Student: The target is an archaeal protein containing an AraC effector-binding domain. Its sequence is: MSRKWWKGMRQLKIDFKETSPVRVISSRKIVPKDKILDLLDDLLCWAFDRIIGVGDPHFVIIHEDFGDKVDAEACIPLLEGEEPEEDEEVKVKEISGEYVAYIVHKGKYEGLEDKIKLLYETLKRKGVSFSKSYRIVYIVDFFETSNPNEYITEIQVPVRRDKT

The starting minibinder, 72 residues long, is: MEELLKKFEDEHRELVERRLKRIEKQVEEIKDESKDEIFEFIKLKFYLYFSGFMDPDFIEEMIEVFFKEVVQ

Modelled complex:
């Protein structure tokens, strides 16, 4: 009936989807893992200061994980028609659509890193070809609620549509 | 200001403190303007930065304390 029942209690609900291309403002820096949200917040305040129309969801691309630091790119969608001026730290670009494996994390951000590790372990075990980069997508965050128990975060890992 | 912020959980308090320091730095850049102009700038920035997760009465209380501590 269940050949993995003892491990299934720890398995994630993984699903797959296409993401859409999105035009964003972005800021990319190597930061400590506990400063990823600070990078995103700095970018939001950059937009606030310039009265730039921005949308949701906000997200961070983790290009590489060095252990205690990450190469992180905070991204905030631009509303249609916005043409902000770039500076040395903030760029305007299109983030391409991708086929991703994803999981949803509800509540405070505790445990998220463990779920990311488990996601990668699961993809490896299933023989799925995956990227080392991933996106942290803030579906409901501190800009939308004062209650951290209401946060909804989606982790997306680019994967190949392969035959396995 | 520290007293007002004690009601927040650590994560939200750190966010609020980061944004307050950002506003403080911007106020320094306009320190030669009149106090009325500085006050209106502060009010605008507080609503831009905090209206998404603070009620207006608390925002107004923060503005008054911030102006007193930073400008006066």
């Amino acid at each position: 009936m269940s050949r993995k029942w003892w491990k299934g209690m720890r398995q994630l609900k993984i699903d797959f989807k296409e993401t859409s291309p999105v035009r964003v403002i972005s800021s990319r820096k190597i930061v400590p893992k506990d400063k990823i949200l600070d990078l995103l917040d700095d970018l939001l305040c950059w937009a606030f200061d310039r009265i730039i129309g921005v949308g949701d969801p906000h997200f961070v691309i983790i290009h590489e994980d060095f252990g205690d630091k990450v190469d992180a790119e905070a991204c905030i969608p631009l509303l249609e028609g916005e043409e902000p001026e770039e500076d040395e730290e903030v760029k305007v670009k299109e983030i391409s659509g991708e086929y991703v494996a994803y999981i949803v994390h509800k509540g405070k951000y505790e445990g998220l890193e463990d779920k990311i590790k488990l996601l990668y372990e699961t993809l490896k075990r299933k023989g799925v070809s995956f990227s080392k980069s991933y996106r942290i997508v803030y579906i409901v965050d501190f800009f939308e609620t004062s209650n951290p128990n209401e946060y909804i975060t989606e982790i997306q890992v680019p994967v190949r549509r392969d035959k396995t | 200001m520290e007293e007002l912020l004690k009601k927040f959980e650590d994560e939200h308090r750190e966010l609020v403190e980061r944004r307050l320091k950002r506003i403080e730095k911007q106020v320094e850049e306009i320190k030669d303007e009149s106090k009325d102009e500085i006050f209106e700038f502060i009010k605008l920035k507080f609503y831009l930065y905090f209206s998404g997760f603070m009620d207006p009465d608390f925002i107004e209380e923060m503005i008054e304390v911030f102006f007193k501590e930073v400008v006066q």

Where does it sit?

Tutor: Against an acidic helix of the target bearing Asp38, Asp41, Asp42, Cys45 and Asp49, and a nearby loop bearing Phe142 and Phe143. All structures and outcomes here are computed, with no experimental confirmation.

Student: Suppose the binder takes the replacement glutamate 9 to alanine. What happens to binding?

Tutor: Predicted binding hardly changes. Glu9 grazes target Pro148, and Ala9 rests against it to no evident benefit. The starting design stays.

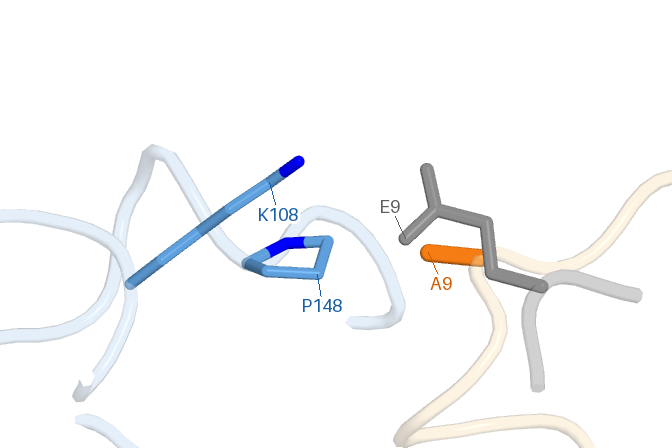
Glutamate 9 to alanine near target Lys108 and Pro148, with the old side chain gray, the new one orange and target residues blue. Throughout, dashed lines are the polar contacts of just the one model drawn; the text follows the consensus of the predictions, so the two can differ.

Student: Assume histidine 12 to tyrosine and arginine 22 to methionine. Is binding predicted to drop?

Tutor: Yes, it is. Tyr12 keeps histidine's contact with target Ser146 but loses Phe142. Met22 still touches target Cys45 but cannot form arginine's salt bridge to Asp49, which also loses its hydrogen bond from binder Gln26. Either replacement could be responsible.

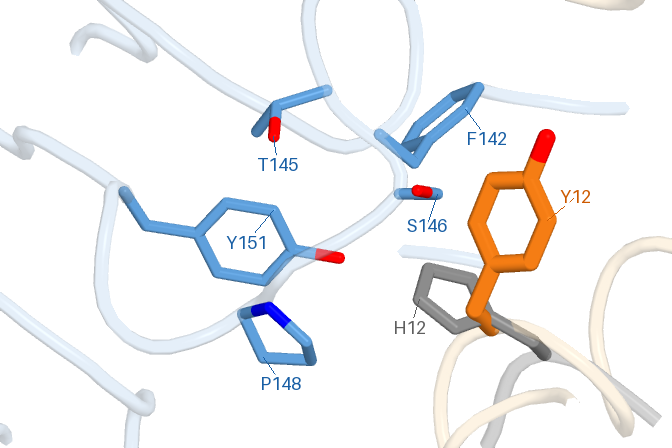
Histidine 12 to tyrosine, near target Phe142 and Ser146.

Student: True or false: glutamate 40 to asparagine with aspartate 57 to glutamate loosens binding.

Tutor: False; modelled binding is roughly equal. Neither position has a steady contact with the target, before or after.

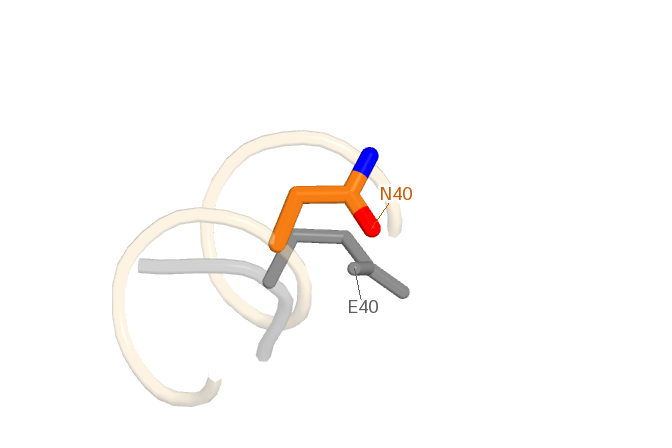
Glutamate 40 to asparagine, with no target residue close enough to draw.

Student: What would glutamate 9 to aspartate do?

Tutor: Little change is predicted. The shorter acid skims target Pro148, just as glutamate does.

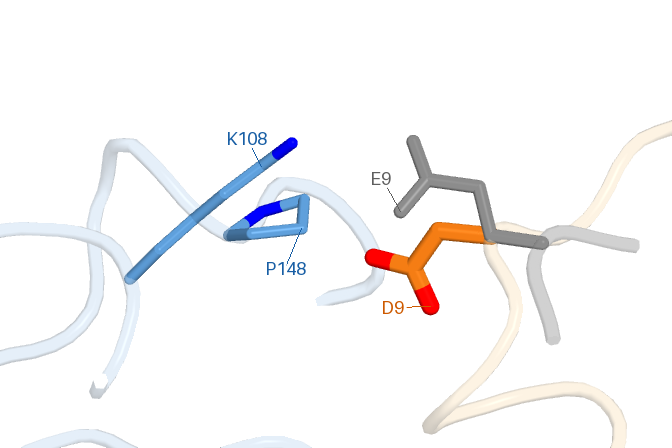
Glutamate 9 to aspartate, near target Lys108 and Pro148.

Student: Assume arginine 19 to glutamine and glutamine 26 to asparagine. Does binding drop?

Tutor: Yes, it's predicted to drop sharply. In the binder's second helix, Arg19 forms a salt bridge with target Asp41 and lies against Cys45 and Phe143, while Gln26 hydrogen-bonds to target Asp49. The variant cannot be placed reliably, so losing those interactions is only a plausible explanation.

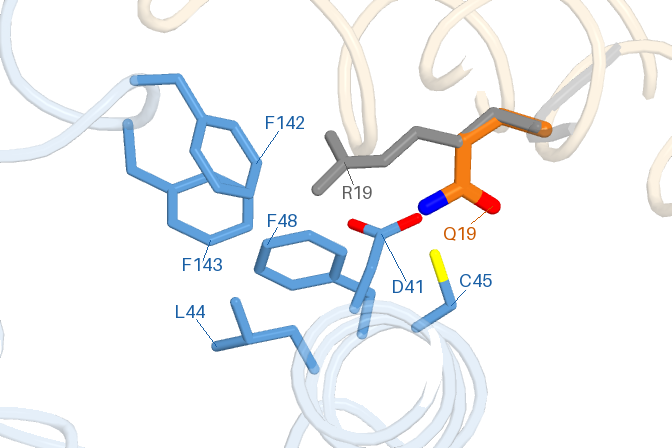
Arginine 19 to glutamine, overlaid on the earlier design's pose near target Asp41, Cys45 and Phe143.

Student: True or false: the variant with glutamate 11 to leucine and valine 16 to isoleucine binds less tightly.

Tutor: False; it's predicted to bind more tightly. Neither original residue has a steady target contact. Now Leu11 meets target Leu37 and Tyr109, and Ile16 reaches target Phe142. Binder Glu9 also gains a salt bridge to target Lys108. Burying more hydrophobic surface probably helps, though neither replacement can be credited alone. Both carry forward in the best design so far.

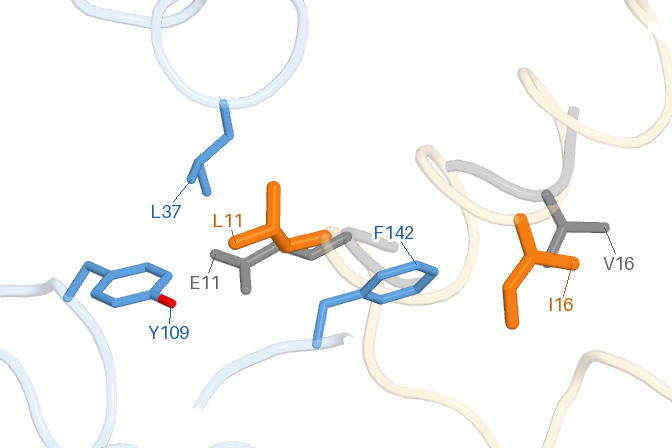
Glutamate 11 to leucine and valine 16 to isoleucine, near target Leu37, Tyr109 and Phe142.

Student: Suppose that design takes arginine 19 to isoleucine and phenylalanine 53 to aspartate. What happens?

Tutor: Predicted binding weakens greatly. Isoleucine cannot make Arg19's salt bridge to target Asp41, and aspartate replaces a loop residue's aromatic ring that leans on target Phe142 and Phe143. Either may hurt, but the variant's placement is too uncertain to read contacts from.

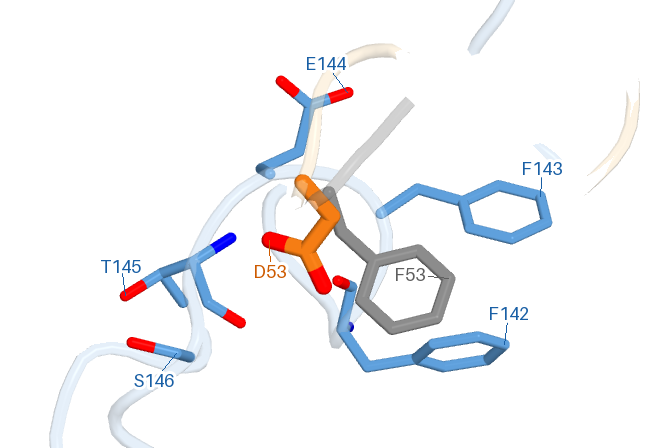
Phenylalanine 53 to aspartate, near target Phe142, Phe143 and Glu144.

Student: Assume arginine 22 to histidine and glycine 52 to arginine. Is a drop predicted?

Tutor: Yes. His22 trades a salt bridge to target Asp49 for a hydrogen bond and leaves Cys45, while binder Glu9 loses target Lys108. Where Gly52 only brushes the target, Arg52 touches its Phe143 and pairs with its Asp56 and Glu144, apparently without compensating.

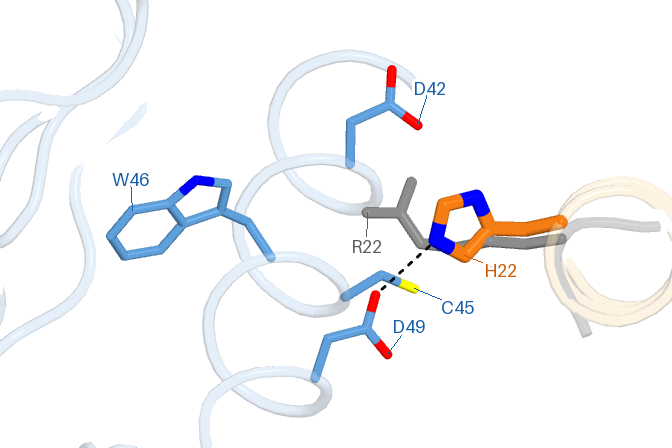
Arginine 22 to histidine, near target Cys45 and Asp49.

Student: True or false: glutamate 9 to arginine with lysine 45 to glutamate weakens binding.

Tutor: True, predicted binding is far weaker. Glu9 pairs with target Lys108, and Lys45, in the binder's third helix, with target Asp49. Reversing both charges could turn attraction into repulsion, though no dependable pose emerges to show it.

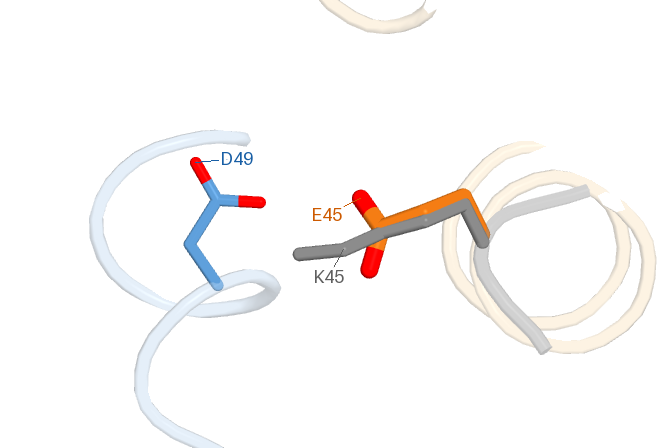
Lysine 45 to glutamate, overlaid on the earlier design's pose near target Asp49.

Student: Suppose arginine 19 to isoleucine comes alone. What then?

Tutor: Binding is expected to weaken greatly. Ile19 keeps target Cys45 but loses Phe142, Phe143 and the Asp41 salt bridge. Binder Arg18 picks up that aspartate without rescuing the result. Position 19 seems to need arginine's reach and charge.

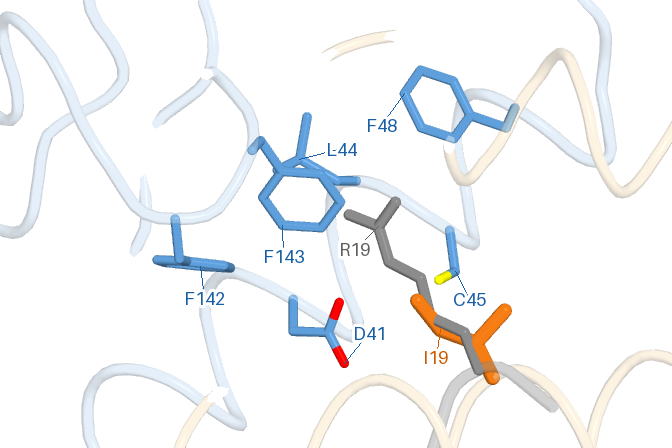
Arginine 19 to isoleucine, near target Asp41, Cys45 and Phe143.

Student: Assume leucine 11 to phenylalanine and arginine 22 to asparagine. Does binding fall?

Tutor: Yes, a large fall is predicted. Phe11 keeps leucine's partners and adds target Phe142, but Asn22 loses target Cys45 and scarcely reaches Asp49. The missing salt bridge is the likelier cause, although this variant doesn't isolate it.

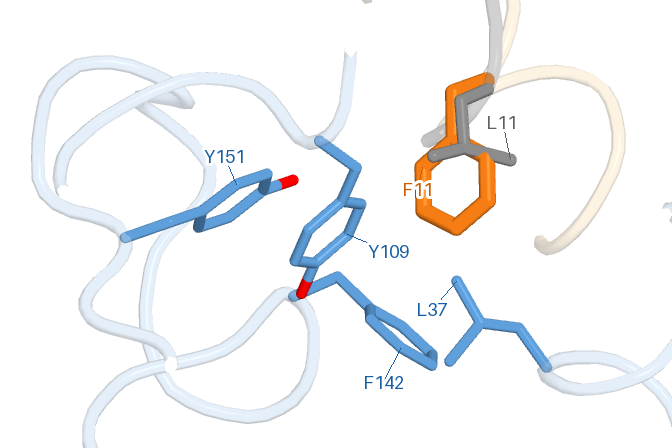
Leucine 11 to phenylalanine, near target Leu37, Tyr109 and Phe142.

Student: True or false: with leucine 15 to isoleucine and phenylalanine 53 to arginine, the variant binds less tightly than the best design so far.

Tutor: False; predicted binding is about equal. Ile15 keeps target Phe142 but loses Asp41, and Arg53 keeps target Phe143 but loses Phe142. An aromatic ring at 53 looks dispensable here. Neither replacement is kept.

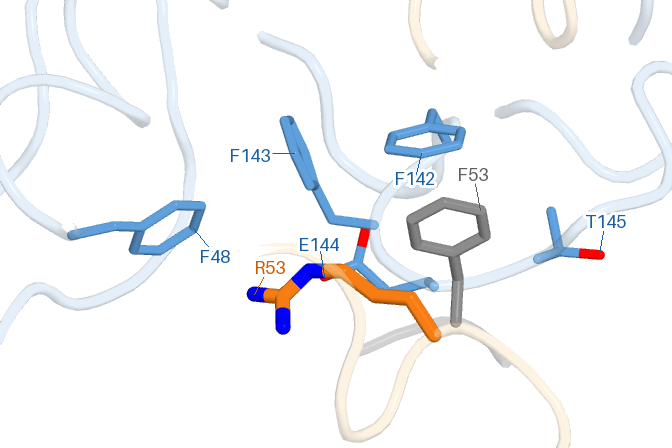
Phenylalanine 53 to arginine, near target Phe142 and Phe143.

Student: What would happen with glutamate 9 to aspartate and glycine 52 to arginine?

Tutor: Little change is expected. Asp9 loses the salt bridge to target Lys108, while Arg52 again pairs with target Asp56 and Glu144. These may cancel, or both may matter little. This also suggests His22 explains the earlier drop alongside Arg52.

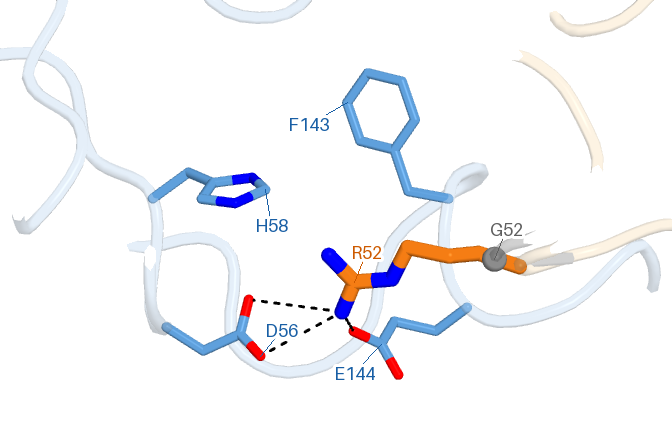
Glycine 52 to arginine, near target Asp56 and Glu144.

Student: Assume glutamate 64 to lysine. Is binding predicted to drop?

Tutor: No, it's predicted to stay level. In the binder's fourth helix, neither side chain makes lasting contact with the target.

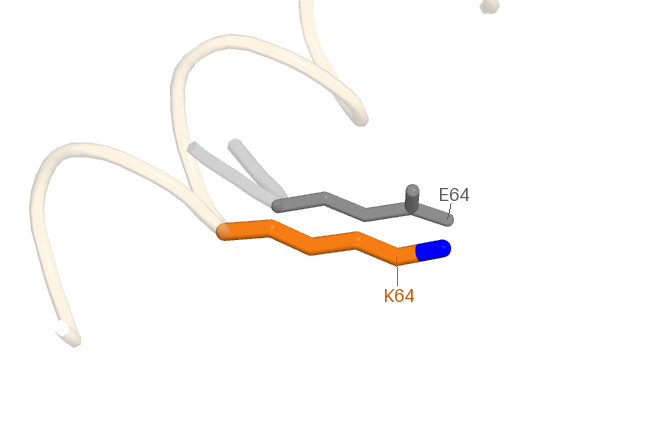
Glutamate 64 to lysine, with no target residue close enough to draw.

Student: True or false: leucine 15 to phenylalanine loosens binding.

Tutor: False; modelled binding tightens. Leu15 touches target Asp41 and Phe142, and the larger ring adds Leu37, Asp38 and Phe143. It probably fills the space between the target's helix and loop more fully. Its neighbors adjust too, with binder Leu11 trading target Leu37 for Phe142. This becomes the best design so far.

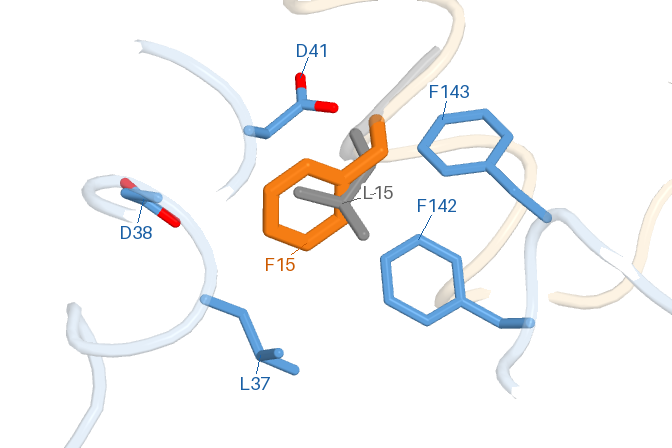
Leucine 15 to phenylalanine, among target Leu37, Asp38, Asp41, Phe142 and Phe143.

Student: Suppose arginine 19 to asparagine is added to that design. What happens?

Tutor: Predicted binding weakens greatly. Asn19 hydrogen-bonds to target Asp41 but loses Cys45 and Phe143. A short, neutral side chain seems a poor substitute for a salt bridge plus packing.

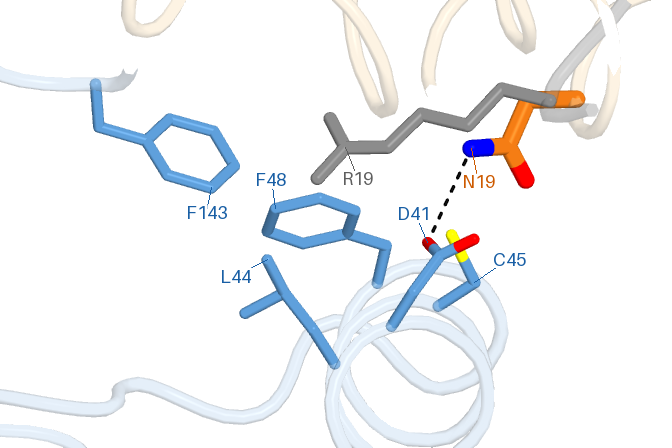
Arginine 19 to asparagine, near target Asp41, Cys45 and Phe143.

Student: Assume phenylalanine 15 to leucine and glutamate 60 to isoleucine. Does binding drop?

Tutor: Yes, it's predicted to drop. Leu15 retreats to target Asp41 and Phe142, while position 60 has no steady target contact either way. Losing the ring is the likely cause.

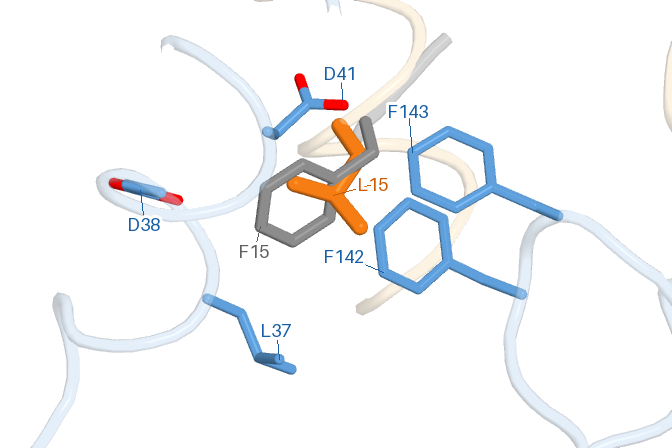
Phenylalanine 15 to leucine, among target Leu37, Asp38, Asp41, Phe142 and Phe143.

Student: Which design is best overall?

Tutor: The one combining glutamate 11 to leucine, valine 16 to isoleucine and leucine 15 to phenylalanine, which is predicted to bind far better than the start. Its sequence is: MEELLKKFEDLHREFIERRLKRIEKQVEEIKDESKDEIFEFIKLKFYLYFSGFMDPDFIEEMIEVFFKEVVQ

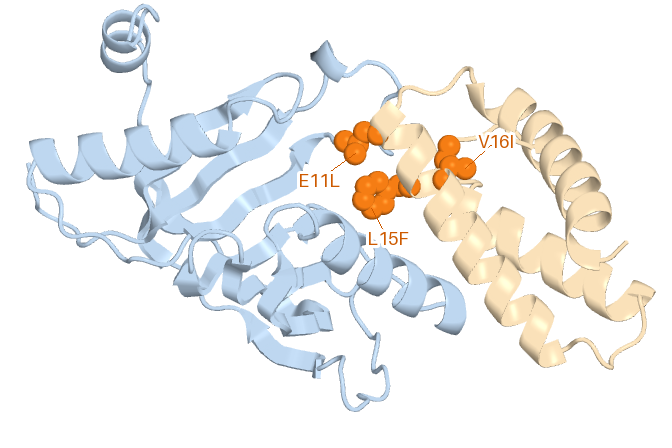
The whole final complex, with the target pale blue, the binder pale orange and side chains that differ from the start as orange spheres.

Student: So what does this target want from a binder?

Tutor: The predictions favor positive side chains facing its acidic helix. The clearest case is binder Arg19, which pairs with target Asp41 while lying against Cys45 and Phe143. Binder Arg22 and Lys45, both paired with target Asp49, also look worth keeping, though that evidence comes from double replacements. Binder Arg18 bridges to target Asp38 and Asp42, and binder Tyr49 covers target Cys45 and Phe48, but no variant tests either.

They also favor hydrophobic bulk around target Leu37, Tyr109, Phe142 and Phe143: phenylalanine at binder position 15, and the Leu11 and Ile16 pair, although Ile16 shows no steady contact in the final complex. They argue against shorter, neutral residues at 19 or 22, shrinking Phe15, and probably an acid at 45. Replacements away from the interface, at 40, 57 and 64, bring no predicted gain.